# Tuning a minibinder against TIFA

The binder covers a patch of TRAF-interacting protein with FHA domain-containing protein A (TIFA) where a short helix and its trailing loop lie beside a strand that runs into another loop. This surface mixes hydrophobic side chains with polar groups and exposed backbone.

Target sequence: MSSFEDADTEETVTCLQLTVYHPSQLQRGIFQSINFSKREKLPSSEVVKFGRNSSTCHYIFQDKQASRVQFSLHPFKHFNSSVLSFEIKNLSRKTSLIVDSQELGYLNKMHLPYRCMVRFGEYQFLLEKEDGESLESFETQFISSPRPLLQEISWPAQSPVPEDGHFSSGSTQSSFPTEMDENEW

The starting design, a 65-residue minibinder with three helices: SNYYSQTADELMEVFRRWNLSEEDREYVRQAYRMYKETSDEQERRYALNYLQQAAIFFERYLAQQ

Predicted starting complex, target first:
Amino acid sequence: MSSFEDADTEETVTCLQLTVYHPSQLQRGIFQSINFSKREKLPSSEVVKFGRNSSTCHYIFQDKQASRVQFSLHPFKHFNSSVLSFEIKNLSRKTSLIVDSQELGYLNKMHLPYRCMVRFGEYQFLLEKEDGESLESFETQFISSPRPLLQEISWPAQSPVPEDGHFSSGSTQSSFPTEMDENEW
Amino acid sequence: SNYYSQTADELMEVFRRWNLSEEDREYVRQAYRMYKETSDEQERRYALNYLQQAAIFFERYLAQQ
Repeated sequence: MSSFEDADTEETVTCLQLTVYHPSQLQRGIFQSINFSKREKLPSSEVVKFGRNSSTCHYIFQDKQASRVQFSLHPFKHFNSSVLSFEIKNLSRKTSLIVDSQELGYLNKMHLPYRCMVRFGEYQFLLEKEDGESLESFETQFISSPRPLLQEISWPAQSPVPEDGHFSSGSTQSSFPTEMDENEW
Repeated sequence: SNYYSQTADELMEVFRRWNLSEEDREYVRQAYRMYKETSDEQERRYALNYLQQAAIFFERYLAQQ
């Protein structure tokens, strides 16, 4: 009897894309400890902390004005869902965390939609989730914006942005214009 | 264009040809100086990535003007 061969199936992972902006980002090197050159894979069991304290935060802001631990992202799965979702929690006593139109005080939390703006102080983050098949891990991808994101949130609500159908058009939002998504390859 | 394959010098030449605001020009110049002057590899990578992503952003922005 011959043995059976199983076909390997490649499992995609959820990507959480974080486009970041701070008006002093270059002058003060706010984000210089963040790796913008590639995605980072993290286990879905990990709560990811952001802040200035390098011993407790996974992503570190080089900014004396930021809280030691500013906020966290916690991956989770809804009971009847097949994909990861994310919960954001404000860990700062000093600043409110604003998610789109919602204001979160200290220790308040909410579930993130697929696309949202997160702000505190002068920081702006556009978070965008692309679903993957894996529930065991996810990826983060950081992108630096040279201009404030509030203007980019309304862009490209206008239809002229080509939805490059070959590559990422279905993904939506290429309202965020990462090169990898393609306006053009 | 594939700006991820270009050097910092090539990217600065691209920015020179575009009609950027003075503020935008100053920021790309600042990133270029950081790239050239730093001895820290993490900071150099950050500066190069900033230039690459700025080129992608500005090309798209200018095309929509």

Binder helix 2 rests against target Leu26 and forms a salt bridge with target Arg147. Helix 3 stretches from the target loop bearing Phe31, Gln32 and Phe36 to the target segment from Ile143 to Arg147.

All structures here are modeled, so every effect on binding is a prediction rather than a measurement. Each variant is compared with its parent, the best design up to that point. Mutations are always in the binder, and target residues are labeled as such.

## 1. Methionine 34 to tryptophan

Changing methionine 34 to tryptophan in helix 2 gives a variant that ranks worse. Met34 lies against target Leu26, and tryptophan keeps that contact while reaching target Gln27. However, Gln53 and Tyr61 lose their hydrogen bonds to the target, suggesting that the bulky ring disturbs the seating of helix 3.

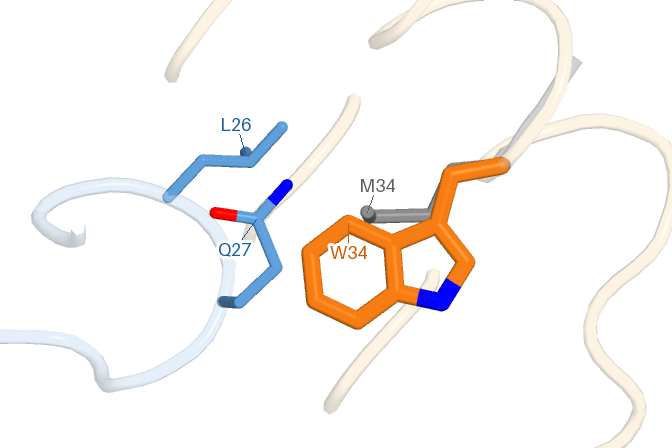
Methionine 34 (gray) to tryptophan (orange) beside target Leu26 and Gln27 (blue), with the parent overlaid on the new pose. In every panel, a dashed line is a polar contact in that particular model; some don't hold up in repeat predictions, and the text doesn't count them.

## 2. Tyrosine 50 to lysine

With tyrosine 50 to lysine in helix 3, computed binding is essentially unchanged, and the parent stays. Tyr50 touches target Leu26 and Pro146. Lysine keeps the former contact and trades the latter for a hydrogen bond to target Ser144, which may offset the hydrogen bonds lost at Gln53 and Tyr61.

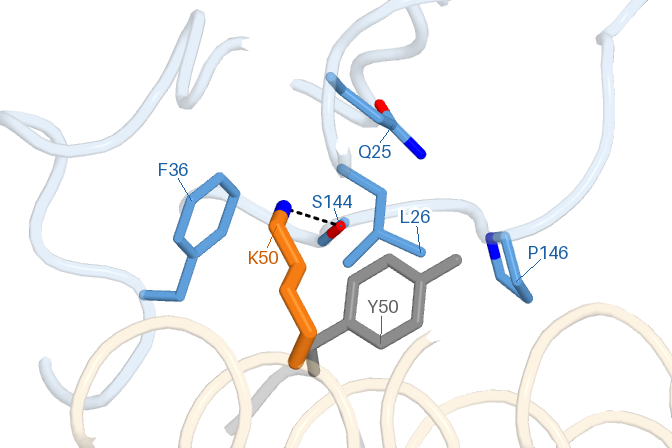
Tyrosine 50 to lysine, with target Leu26, Ser144 and Pro146.

## 3. Alanine 31 to methionine

Mutating alanine 31 to methionine is expected to reduce affinity sharply. The small methyl group of Ala31, on helix 2, sits against target Leu26, whereas the variant cannot be placed reliably on the target. There is probably too little room for a long side chain.

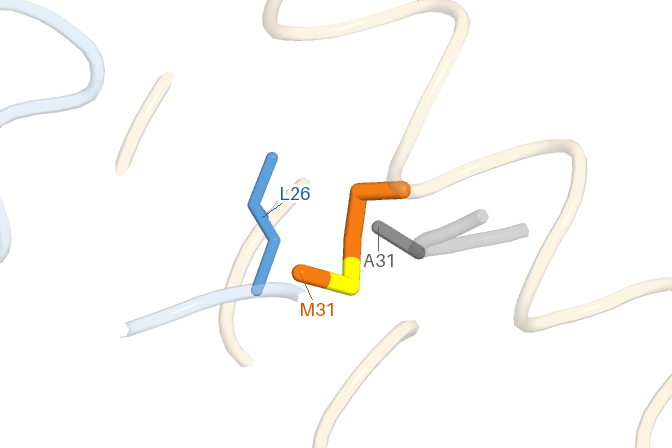
Alanine 31 to methionine, next to target Leu26.

## 4. Alanine 31 to phenylalanine

The alanine 31 to phenylalanine variant ranks far worse. Again, no dependable binding arrangement emerges. Since both a flexible chain and a rigid ring fare badly, small size appears to matter more than added hydrophobic surface opposite target Leu26.

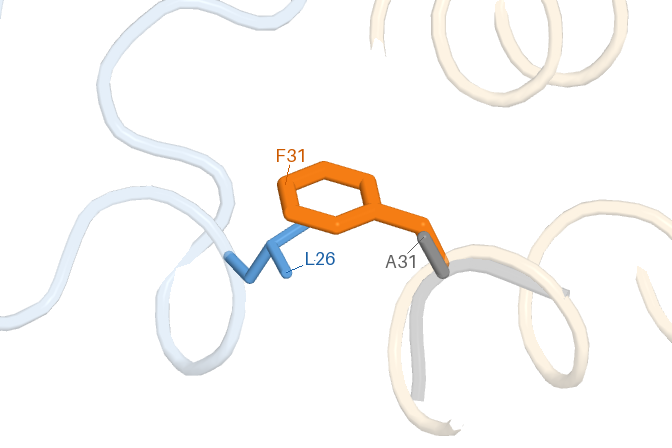
Alanine 31 to phenylalanine near target Leu26, with the variant overlaid on the parent's pose.

## 5. Phenylalanine 58 to glutamate

With phenylalanine 58 to glutamate in helix 3, computed binding goes down. The ring's contact with target Pro146 gives way to a salt bridge with target Arg147, while Tyr61 loses its hold on that arginine. Aromatic faces pair well with proline rings, and the new charge pair apparently cannot repay these losses.

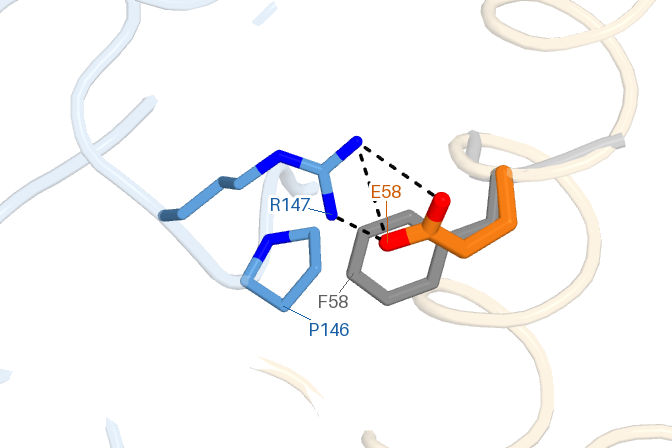
Overlay of phenylalanine 58 to glutamate, with target Pro146 and Arg147.

## 6. Positions 24, 27 and 64

Combining aspartate 24 to tyrosine, tyrosine 27 to leucine and glutamine 64 to leucine is expected to reduce affinity greatly. On helix 2, Tyr24 replaces the salt bridge to target Arg147 with a hydrogen bond and packing. Position 27 goes from grazing target Leu26 to contacting target Pro146, while position 64 stays off the interface. The binder shifts and Tyr61 loses its hydrogen bond, but this variant cannot apportion the blame.

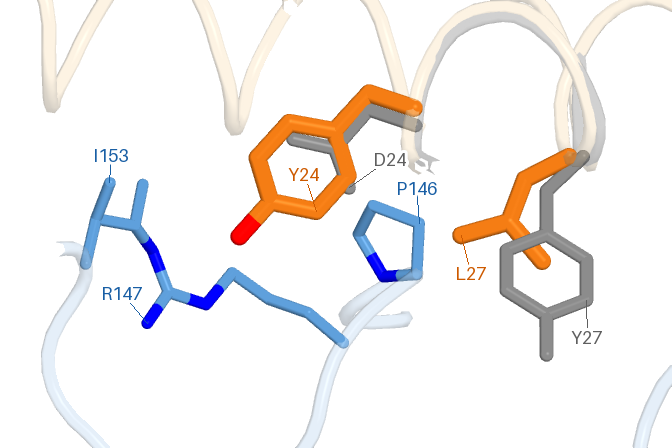
Overlay of aspartate 24 to tyrosine and tyrosine 27 to leucine, with target Pro146 and Arg147.

## 7. Aspartate 24 to tyrosine

On its own, aspartate 24 to tyrosine ranks worse. Tyr24 again meets target Arg147 without pairing its charge, and the binder moves. Tyr50 gains a hydrogen bond to target Gln25, but Gln53 loses its bond and Tyr61 leaves the arginine. The salt bridge probably helps position the binder. The steeper drop in variant 6 suggests that its other mutations added harm.

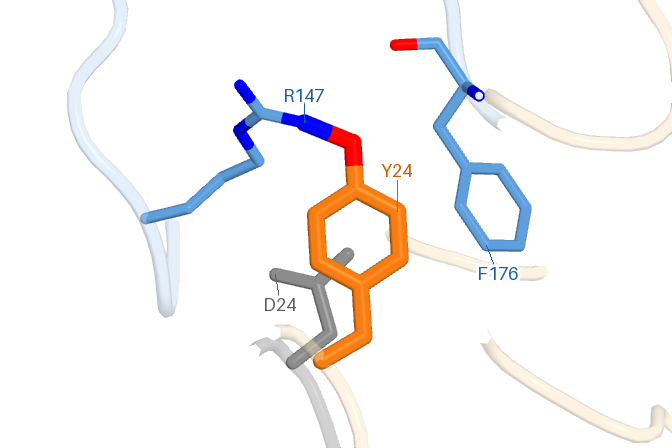
Overlay of aspartate 24 to tyrosine, with target Arg147 and Phe176.

## 8. Glutamine 53 to serine

Changing glutamine 53 to serine in helix 3 is expected to enhance affinity greatly, and this variant becomes the parent. Serine keeps the hydrogen bond to the backbone of target Ser144, and nestles against target Phe36 and Ser144 instead of Ile143. Elsewhere, Tyr4 reaches target Phe36, Asn49 bonds to that residue's backbone, and Tyr50 bonds to target Gln25. In this setting, the shorter side chain may let the helix settle more snugly.

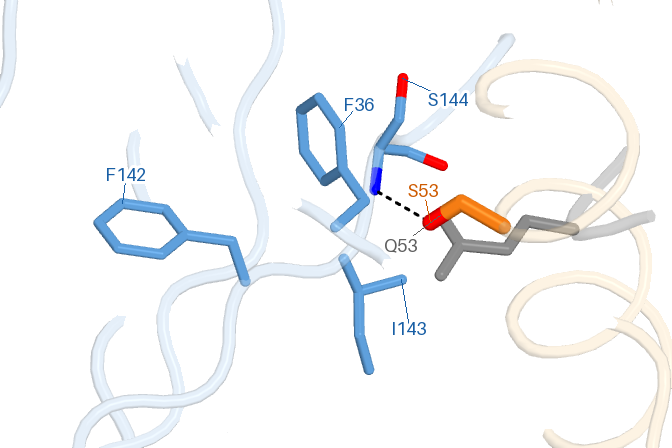
Glutamine 53 to serine, with target Phe36, Ile143 and Ser144.

## 9. Glutamate 43 to lysine

With glutamate 43 to lysine, computed binding goes up, and the mutation is carried forward. Either side chain, early in helix 3, only brushes target Gln32. The charge reversal could act at longer range, but direct contacts do not explain the gain.

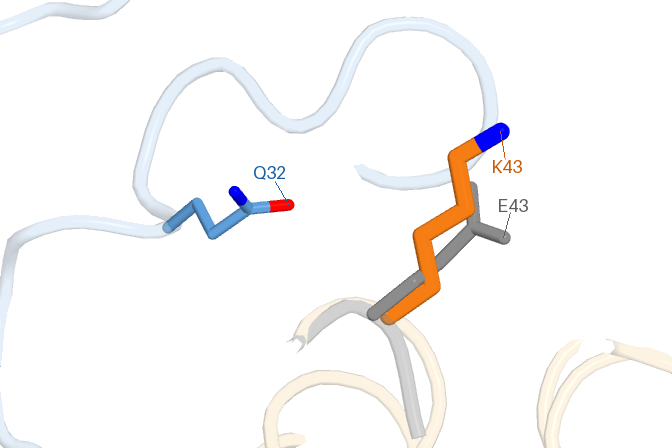
Glutamate 43 to lysine, near target Gln32.

## 10. Positions 34, 46 and 50

A variant with methionine 34 to isoleucine, tyrosine 46 to histidine and tyrosine 50 to leucine ranks about level with the parent and is not kept. Ile34 still touches target Leu26. His46 retains target Phe31 and Gln32 but gives up the tyrosine's reach to target Gln25, Leu26 and Gly29. Leu50 exchanges target Gln25, Leu26 and Pro146 for Phe36, which Tyr4 releases. Tyr27 moves from target Arg147 to Leu26, so repacking may compensate for the lost hydrogen bonds.

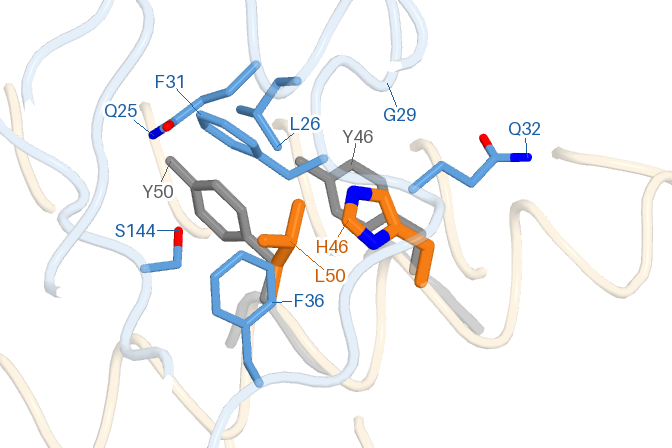
Tyrosine 46 to histidine and tyrosine 50 to leucine, with target Gln25, Leu26, Phe31, Gln32 and Phe36.

## 11. Positions 16, 49 and 53

Together, arginine 16 to glutamate, asparagine 49 to glycine and serine 53 to glutamine leave computed binding about the same, so the parent remains. Position 16, on helix 1, makes no lasting contact. Gly49 loses the hydrogen bonds to target Phe36 and Ser37, and Gln53 touches target Phe36 and Ser144 without serine's backbone bond. The contacts do not explain why this costs so little, and the result cautions that serine's advantage may depend on its surroundings.

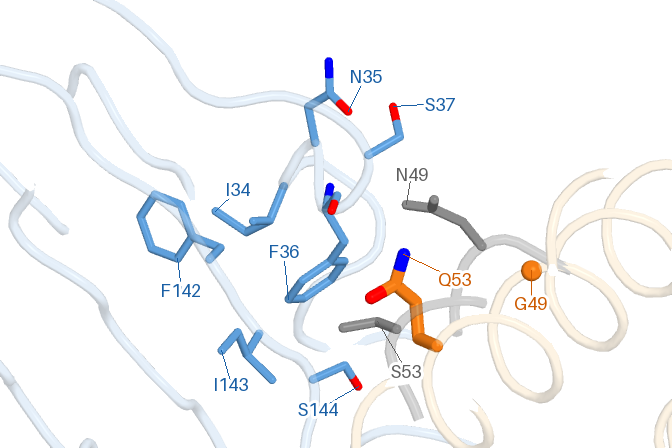
Serine 53 to glutamine and asparagine 49 to glycine, with target Phe36, Ser37 and Ser144.

## 12. Glutamine 52 to lysine

Mutating glutamine 52 to lysine in helix 3 is expected to reduce affinity. Gln52 only skims target Ser37, and lysine finds no stable partner. The effect may be indirect, since Asn49 no longer rests against target Phe36.

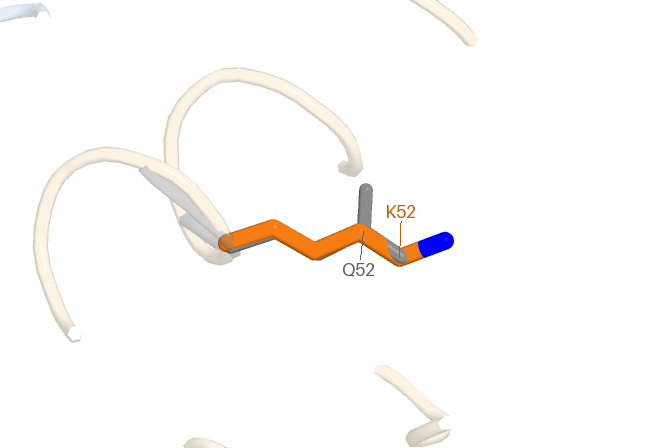
Overlay of glutamine 52 to lysine, with no target residue near enough to draw.

## 13. Phenylalanine 57 to glutamine

With phenylalanine 57 to glutamine, computed binding goes down steeply. From helix 3, the ring spans target Thr19, Ile143, Ser145, Pro146 and Arg147, of which glutamine keeps only Ile143 and Pro146. Tyr50 also loses its bond to target Gln25, and Arg60 its salt bridge to target Glu128. Despite some new packing by Tyr46 and Ser53, a flexible polar chain seems a poor substitute for this broad hydrophobic face.

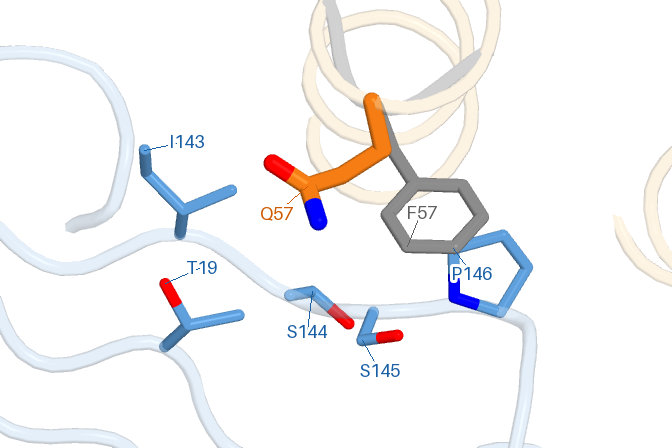
Overlay of phenylalanine 57 to glutamine, with target Thr19, Ile143, Ser145 and Pro146.

## 14. Positions 50, 56 and 58

The combination of tyrosine 50 to tryptophan, isoleucine 56 to tyrosine and phenylalanine 58 to tyrosine ranks better and becomes the parent. Trp50 preserves the old contacts and adds packing and a backbone hydrogen bond with target Ser144, which also gains bonds from Ser53 and Ala54. Tyr56 leans on target Ile143, which isoleucine scarcely reached, and Tyr58 stays on target Pro146. The larger rings plausibly cover this segment more fully, though no single mutation can take the credit.

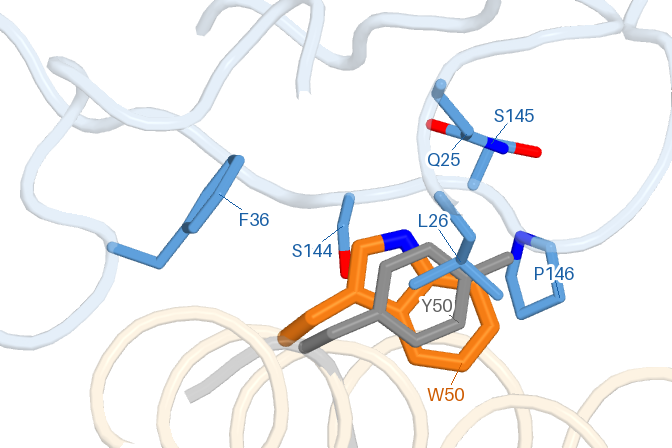
Tyrosine 50 to tryptophan, with target Gln25, Leu26, Ser144 and Pro146.

## 15. Positions 43, 46 and 64

Introducing lysine 43 to leucine, tyrosine 46 to leucine and glutamine 64 to valine is expected to reduce affinity severely. The modeled complex is too uncertain to read. In the parent, Tyr46 bonds to the backbone of target Gln25 and lies across target Leu26, Gly29, Phe31 and Gln32. Its loss is a natural suspect, but histidine was tolerated there in variant 10, and position 43 has mattered despite little contact.

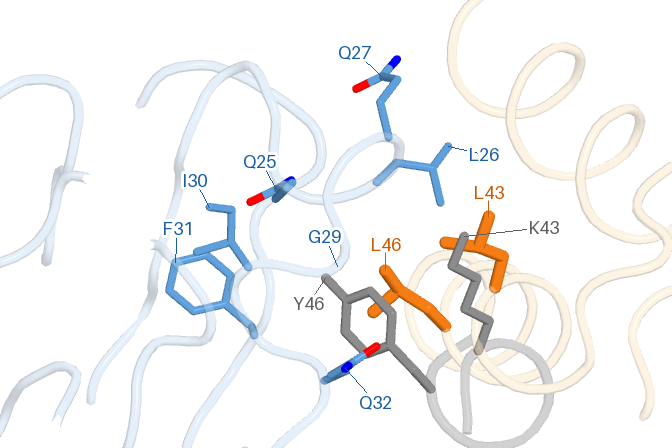
Tyrosine 46 to leucine and lysine 43 to leucine, with target Gln25, Leu26, Phe31 and Gln32.

## 16. Positions 31, 53 and 57

With alanine 31 to serine, serine 53 to methionine and phenylalanine 57 to leucine, the variant ranks far worse. It has no trustworthy placement, and any of the mutations could contribute. Ser31 brings polarity to the spot facing target Leu26, Met53 lacks the hydroxyl that suits target Ser144, and Leu57 removes the ring beside target Ile143 and Pro146.

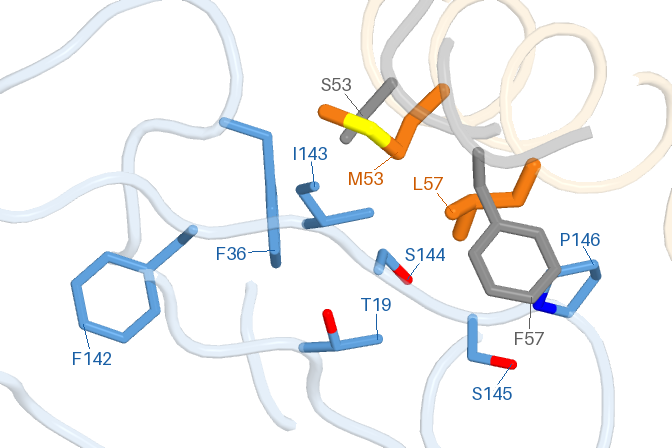
Phenylalanine 57 to leucine and serine 53 to methionine, with target Phe36, Ile143, Ser144 and Pro146.

## 17. Positions 24, 60 and 65

Aspartate 24 to isoleucine, arginine 60 to lysine and glutamine 65 to valine together send computed binding far down. Ile24 touches target Pro146 and Arg147 but cannot form the salt bridge. Lys60 preserves the hydrogen bond to target Gln17, and terminal position 65 remains uninvolved. The binder shifts, weakening the contacts of Trp50 and Ala54 with target Ser144. The resemblance to variant 7 points toward the missing aspartate without proving it responsible.

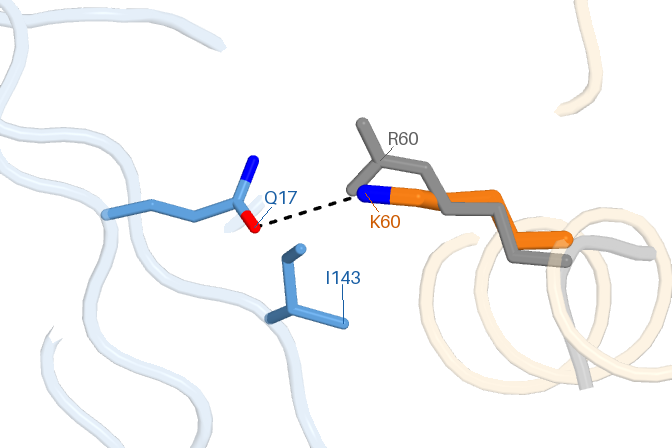
Arginine 60 to lysine, with target Gln17 and Ile143.

## 18. Tyrosine 56 to serine

The tyrosine 56 to serine variant ranks worse. Serine does not reach target Ile143, while Ser53 loses its packing and Ala54 its backbone bond with target Ser144. A large side chain at position 56 therefore seems to help steady helix 3 along the strand.

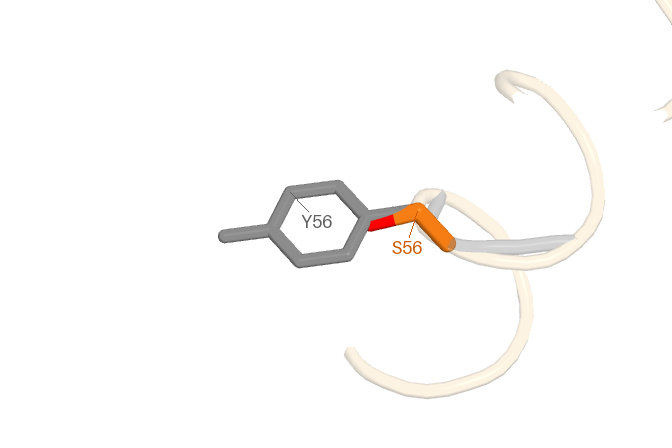
Overlay of tyrosine 56 to serine, with no target residue close enough to appear.

## The resulting design

Variant 14 is the best overall. It ranks far better than the start, and its interface is predicted with confidence. It carries glutamate 43 to lysine, tyrosine 50 to tryptophan, glutamine 53 to serine, isoleucine 56 to tyrosine and phenylalanine 58 to tyrosine, all in helix 3.

Final sequence: SNYYSQTADELMEVFRRWNLSEEDREYVRQAYRMYKETSDEQKRRYALNWLQSAAYFYERYLAQQ

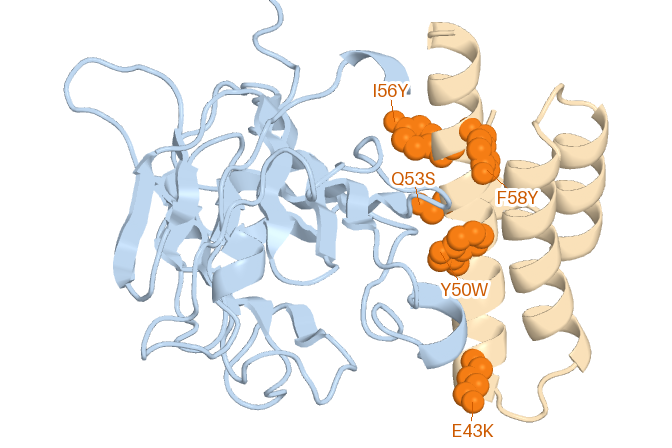
The final complex, with the target pale blue, the binder pale orange and the mutated side chains as orange spheres.

## What this target wants

The predictions favor an aromatic face on helix 3. Phe57 spreads across the target from Thr19 to Arg147, Tyr56 covers target Ile143, and a ring at position 58 meets target Pro146. Tyr46 and Trp50 cover the region around target Gln25 and Leu26, although both positions tolerate some substitution.

Between the large residues, small ones are favored: alanine at 31 against target Leu26 and, at least in this context, serine at 53, hydrogen bonding to target Ser144. Toward the edges, the models prefer Asp24 paired with target Arg147, glutamine over lysine at 52, and lysine over glutamate at 43.

The predictions argue against bulk at 31, tryptophan at 34, removing the negative charge at 24, and replacing the rings at 56 to 58 with nonaromatic polar side chains. They also favor judging the whole interface, since a new local contact often comes with lost hydrogen bonds elsewhere.